Substitutions in a minibinder for a DUF2513 protein

The target was a DUF2513 domain-containing protein from Bacillota.

Target sequence: MKLNPDCIRDILLAVEENTGYRKELQISRALPLPEQLQKYDFETVAYHAKQCIMAGLLVKGHPFLRVEIPIADLTPAGHDFLANIRADTNWNRVKQKAKSVGSESLSILIQIASQVITSMLTQLHGF

Starting binder sequence: GPADVRLLRRMVQNTYKQAGGRDPELAALLAAIARLPHMGPEEMERELERLKAAFEAYRERNGLI

The predicted pose of the binder on its target:
């Protein structure tokens, strides 16, 4: 499936809202999707959530029954990436830079998001 | 525990809606789940495990997992 960068950000937002102390998120065909994710079908959410887990952005949770994608939390890397892309202005810059280098892979999006924030801090310091 | 009962009920209710809201096996599961709060703790946990297994078997037979 082709990566949808906006689905990645929407997953991270949904996990932030729906996880915490003793609270995990169960993504399953048997449950309604979280509000942030209802614009996508289940297969799209499942694919992108697996990509986030494999990239180390999400902590795999404990499945209730055989729930397809149990999520316990954001990792520290997941929190950092979400902080860098939460604002639409920053996110749009990150996506444009990824397109200009010919890759919207998750690893490239993560690298660019960190560089956009670092560049902003360097410019502020220089004045 | 009570959180597991609530989550199982949500899963069965949503599956019941997805199946058209007429499936008698799912309706029976919902009725059995509704009885759980009226049981003693040990009986409730045994029945909860039985209902979890029954719902998983339903999902397998119907190609849902």
């Amino acid at each position: 499936m082709k990566l949808n960068p906006d689905c990645i950000r929407d997953i991270l937002l949904a996990v932030e809202e729906n996880t915490g102390y003793r609270k995990e998120l169960q993504i399953s065909r048997a449950l309604p999707l979280p509000e942030q994710l209802q614009k996508y079908d289940f297969e799209t959410v499942a694919y992108h959530a697996k990509q986030c887990i494999m990239a180390g952005l999400l902590v795999k949770g404990h499945p209730f029954l055989r729930v397809e994608i149990p999520i316990a939390d954001l990792t520290p890397a997941g929190h950092d990436f979400l902080a860098n892309i939460r604002a639409d202005t920053n996110w749009n810059r990150v996506k444009q830079k990824a397109k200009s280098v010919g890759s919207e892979s998750l690893s490239i999006l993560i690298q660019i998001a960190s560089q956009v924030i670092t560049s902003m801090l360097t410019q502020l310091h220089g004045f | 525990g009570p959180a597991d009962v609530r989550l199982l009920r949500r899963m069965v209710q949503n599956t019941y809606k997805q199946a058209g809201g007429r499936d008698p096996e799912l309706a029976a599961l919902l009725a059995a789940i509704a009885r759980l709060p009226h049981m003693g703790p040990e009986e409730m946990e045994r029945e909860l495990e039985r209902l979890k297994a029954a719902f998983e078997a339903y999902r397998e037979r119907n190609g849902l997992i």

All structures and effects on binding were computed, and none was measured.

The first round made R59K in binder helix 3, where the arginine formed a salt bridge with target E68. The substitution was expected to lower affinity sharply, so the starting design remained the template, the best design so far and the basis for the next round. The variant could not be placed reliably on the target, leaving no contacts to explain why a change that kept the charge cost so much.

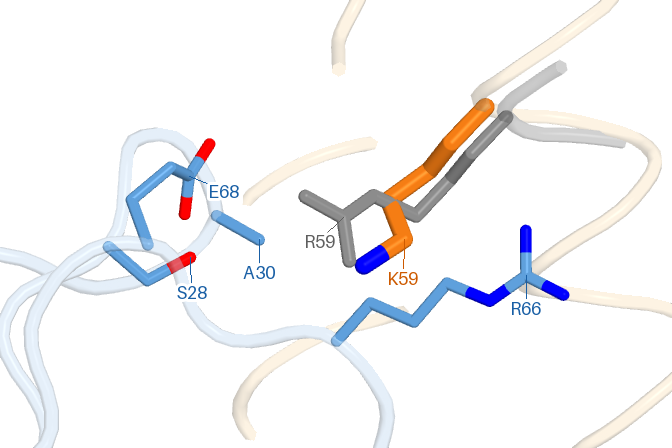
R59K near target S28, A30, R66 and E68, with the old side chain gray, the new one orange and target residues blue. The close-ups each come from a single predicted structure, whose polar contacts are dashed; the text follows the consensus of the predictions, so the two can differ.

Round two made N14I in helix 1. The asparagine had hydrogen-bonded to the backbone of target A30 and lain against A30, L31 and P32. The variant was predicted to underperform the template. Isoleucine kept those neighbors, but its side chain cannot form a hydrogen bond, and it probably offered too little in exchange.

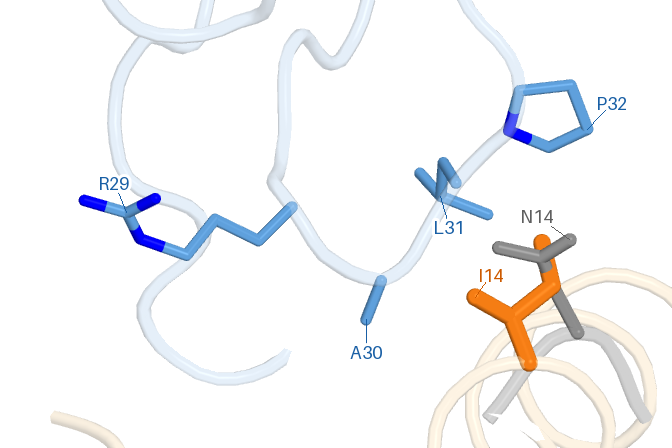
N14I beside target R29, A30, L31 and P32.

Round three changed the same asparagine with N14Y and added Q13R, at a position with no steady target contact. Predicted affinity was raised, and both substitutions entered the template. Binder Y14 lay along target R29, A30, L31 and P32, although the hydrogen bonds from binder positions 14 and 18 to the target backbone were lost. A broad ring covering this loop may have repaid that loss. Binder R13 made no steady contact, but neither substitution was tested alone.

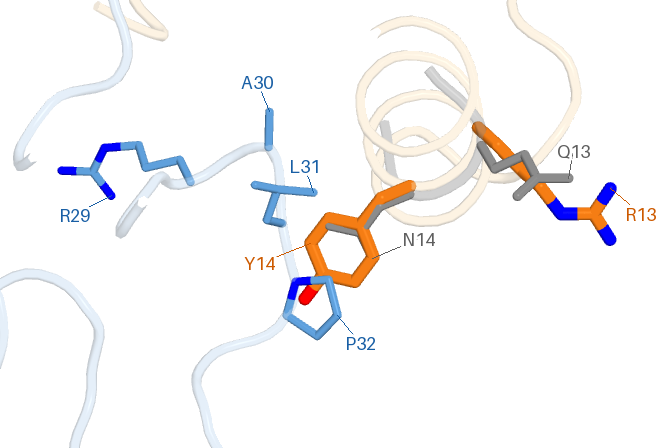
N14Y and Q13R with target R29, A30, L31 and P32.

Round four combined F55V and E56Y in helix 3. The phenylalanine had grazed target A30 and L65, while the glutamate formed a salt bridge with target R66. Computed affinity decreased relative to the template. The valine touched target L65 and the tyrosine hydrogen-bonded to target R66, while binder M11 lost target L31 and V67. Either the missing charge pair or the smaller side chain at 55 could have been responsible.

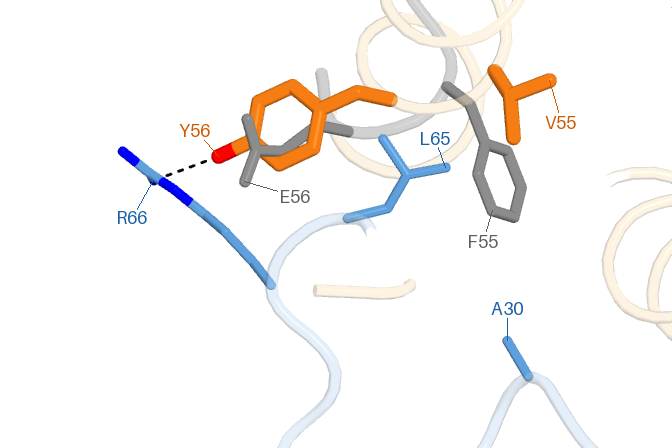
E56Y and F55V with target A30, L65 and R66.

Round five made L8R in helix 1, where the leucine rested against target F64. Of the two designs, the template was by far the better predicted binder. No reliable bound arrangement emerged, plausibly because a charged group suited this hydrophobic contact poorly.

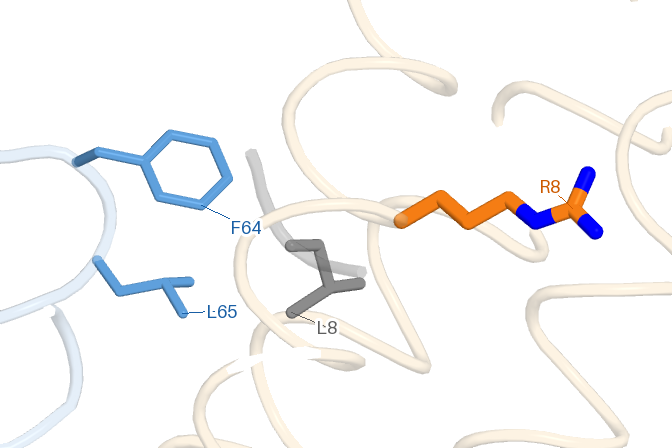
L8R laid onto the earlier design's pose, near target F64 and L65.

Round six made I65M at the binder's last residue, which lay against target R66. This was expected to leave affinity about the same, and it was not adopted. Methionine kept the contact, suggesting that either nonpolar side chain could serve.

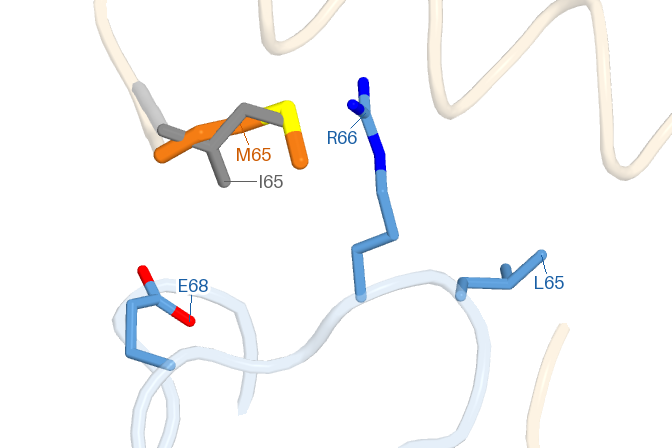
I65M near target L65, R66 and E68.

Round seven made K52W in helix 3, replacing a lysine that leaned on target F64 and L65. The variant fell below the template in the predictions. Tryptophan met target L65 and R66 instead, and binder L8 and M11 also lost target F64. The bulky ring may have disturbed the seating of helix 1.

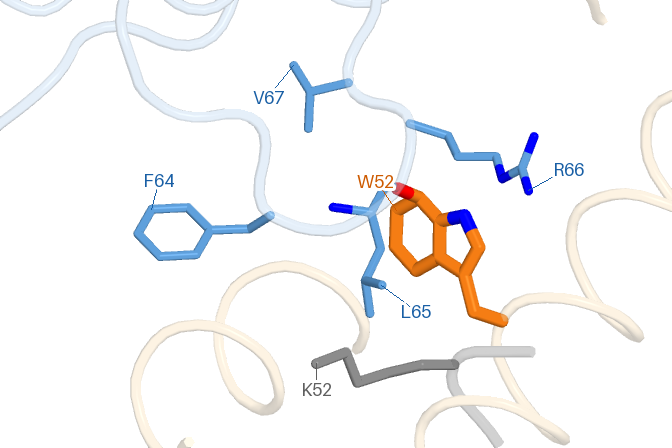
K52W beside target F64, L65, R66 and V67.

Round eight paired E60W in helix 3 with L64F in the binder's tail. The glutamate had formed a salt bridge with target R66, and the leucine had brushed target R29 and E68. Modelled affinity was lowered relative to the template. Both new rings only skimmed those same partners, so a charge pair had apparently been traded for little packing.

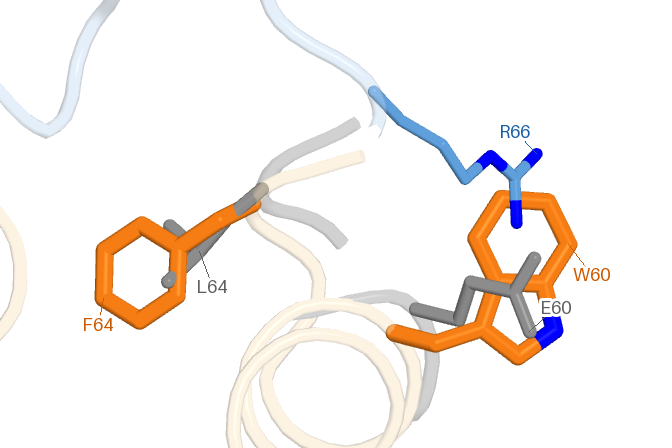
L64F and E60W with target R66.

Round nine returned to the lysine beside target F64 and L65 with K52F. Predicted affinity decreased. The new ring kept only target L65, and binder L8 and M11 again lost target F64, as helix 1 gained contacts with target L65. Two aromatics with similar effects suggested that position 52 needed a slender side chain.

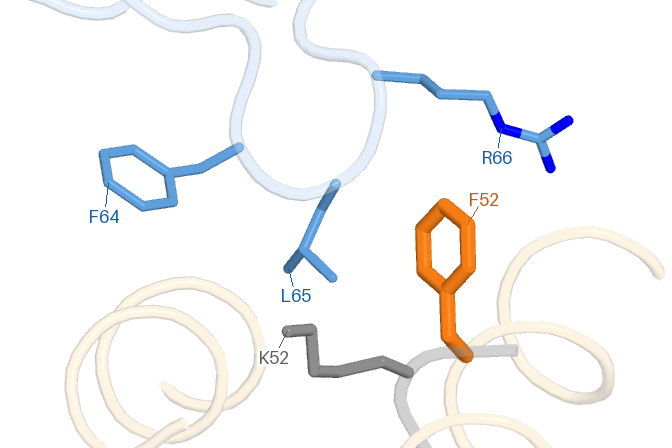
K52F beside target F64, L65 and R66.

Round ten combined L8F and M11I. The leucine had touched target F64, while the methionine spanned target A30, L31, F64 and V67. The template was predicted to be much the better binder. Both new residues reached target F64 and L65, but the isoleucine missed A30 and V67. Its shorter, branched chain may have bridged the two target loops poorly, though crowding by the new ring was also possible.

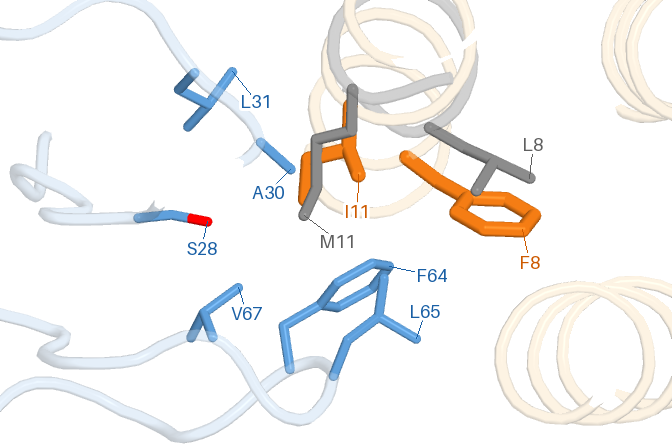
M11I and L8F among target S28, A30, L31, F64, L65 and V67.

Round eleven made D4N, where the aspartate lay against target F64, and F55L, where the ring grazed target A30 and L65. The pair was expected to lower affinity greatly. The asparagine kept its contact and the leucine only brushed target L65. Elsewhere, binder M11 lost target V67 and binder R59 lost its salt bridge. These changes did not clearly explain so large a drop.

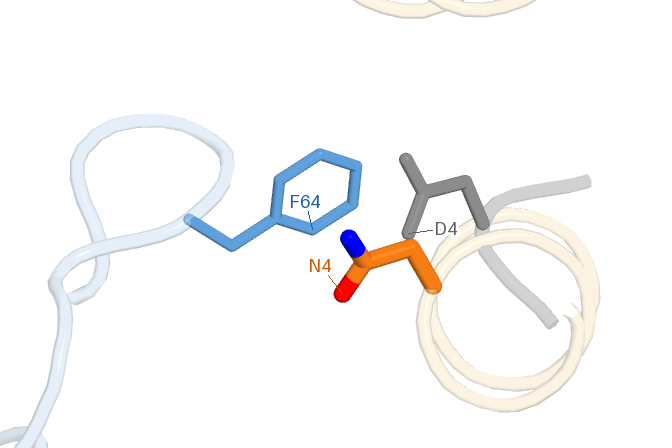
D4N beside target F64.

Round twelve tried E60W alone, replacing a salt-bridge partner of target R66. The variant was computed to underperform the template. Tryptophan found no steady contact, which supported the lost charge pair as a cause in round eight.

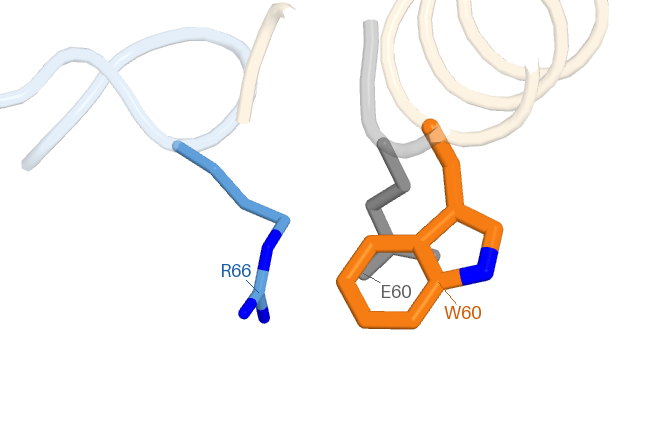
E60W near target R66.

Round thirteen made R59M at the arginine paired with target E68. Predicted affinity was raised, and this variant became the template. Methionine gave up the salt bridge and only lightly touched target A30, L65 and V67, but binder M11 and E56 gained target L65, and binder F55 settled against target A30. Helix 1 also shed some contacts. Read alongside R59K, this suggested that an uncharged, flexible chain suited the largely nonpolar surroundings better than a positive one.

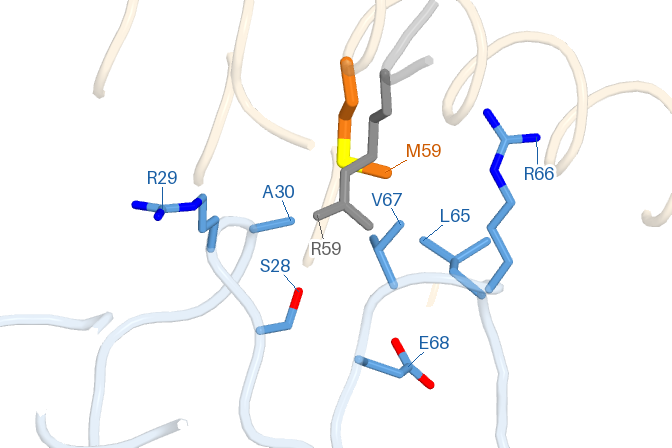
R59M among target S28, R29, A30, L65, R66, V67 and E68.

Round fourteen combined Y14L and L64D. The tyrosine had covered target A30, L31 and P32, and the tail leucine had just reached target R29. Computed affinity decreased steeply from that of the new template. The variant had no dependable placement. Losing the ring was a plausible cause, but the added charge in the tail could not be excluded.

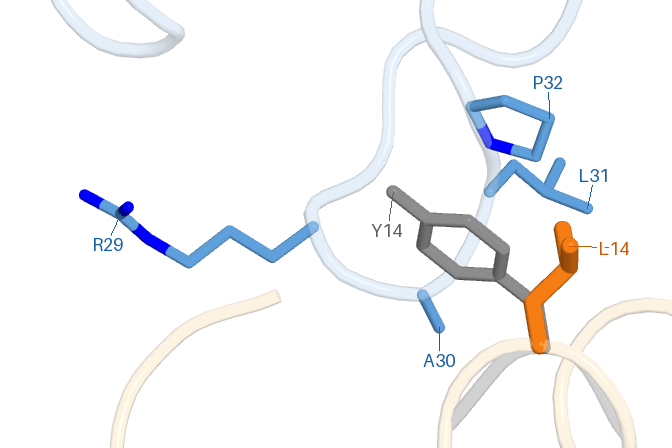
Y14L laid onto the earlier design's pose, near target R29, A30, L31 and P32.

Round fifteen made R10I in helix 1, where the arginine rested on target L31. Of the two, the template was the better predicted binder. Isoleucine made only glancing contact with target A30 and L31, and its branched, nonpolar chain may have suited this helical position poorly.

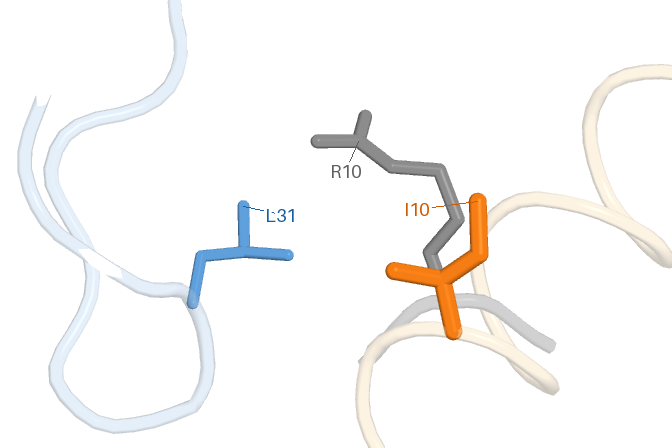
R10I near target L31.

Round sixteen changed the same arginine with R10E and added F55L, at the ring now seated on target A30 and L65. The pair was expected to leave affinity roughly intact, and the template stayed. Both new side chains made only faint contact, while binder L7 regained target L31 and binder M59 reached target R29, perhaps compensating. Neither a positive charge at 10 nor a ring at 55 therefore seemed indispensable here.

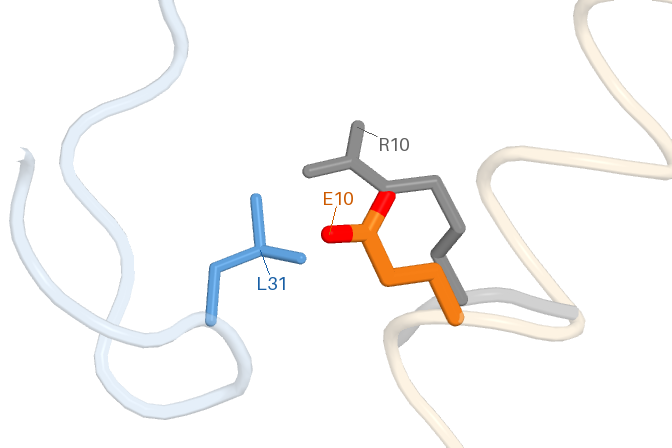
R10E near target L31.

Round seventeen made L7I in helix 1, at another leucine lying against target F64. The variant trailed the template in predicted affinity. Isoleucine kept that partner, so the contacts did not explain the loss, although branching near the backbone generally suits a helix less well.

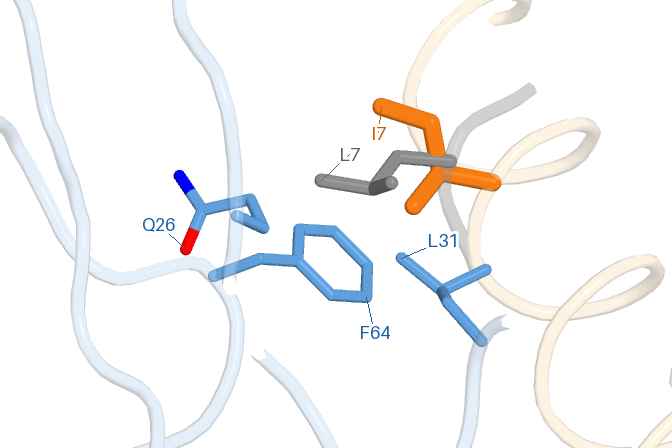
L7I with target Q26, L31 and F64.

Round eighteen combined R10I and E60Q, at residues that had engaged target L31 and R66, respectively. Modelled affinity was lowered relative to the template. Isoleucine again only grazed the target, and the neutral glutamine held no steady contact. Because R10I was unfavorable alone, the cost of losing the salt bridge could not be separated.

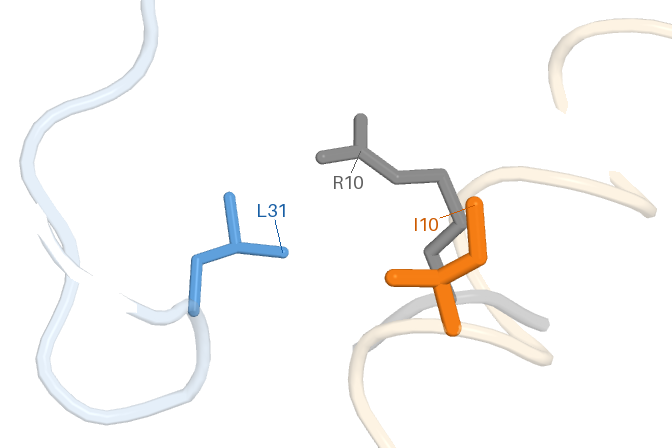
R10I beside target L31.

The best design came from round thirteen. It carried Q13R, N14Y and R59M, had a confidently modelled interface, and was predicted to bind far better than the start.

Final binder sequence: GPADVRLLRRMVRYTYKQAGGRDPELAALLAAIARLPHMGPEEMERELERLKAAFEAYMERNGLI

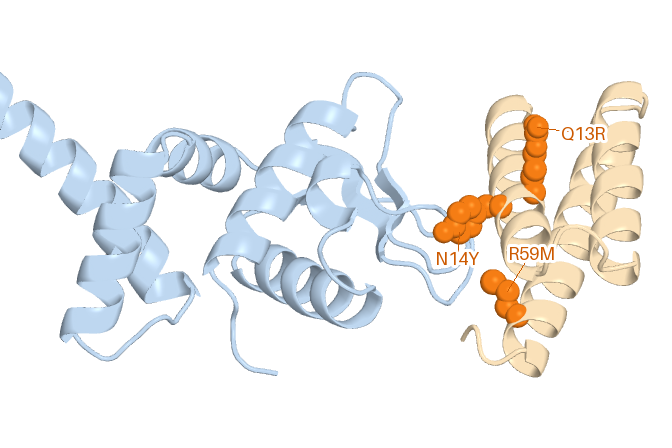
The final complex, with the target pale blue, the binder pale orange and side chains that differ from the start as orange spheres.

Overall, the predictions favored a binder that covered two target loops, one around A30, L31 and P32 and the other around F64, L65 and R66. On binder helix 1, that meant D4 and leucines at 7 and 8 against target F64, a flexible methionine at 11 spanning both loops, a polar side chain at 10, and probably an aromatic ring at 14. On helix 3, they favored a slender lysine at 52, a sizable hydrophobic residue at 55, methionine at 59, and glutamates at 56 and 60 to pair with target R66.

They disfavored arginine at binder position 8, lysine at 59, aromatics at 52, tryptophan at 60, and isoleucine at 7, 10 or 14. The preferences at 4, 11, 55 and 56 were less certain, because those positions were only ever changed together with another.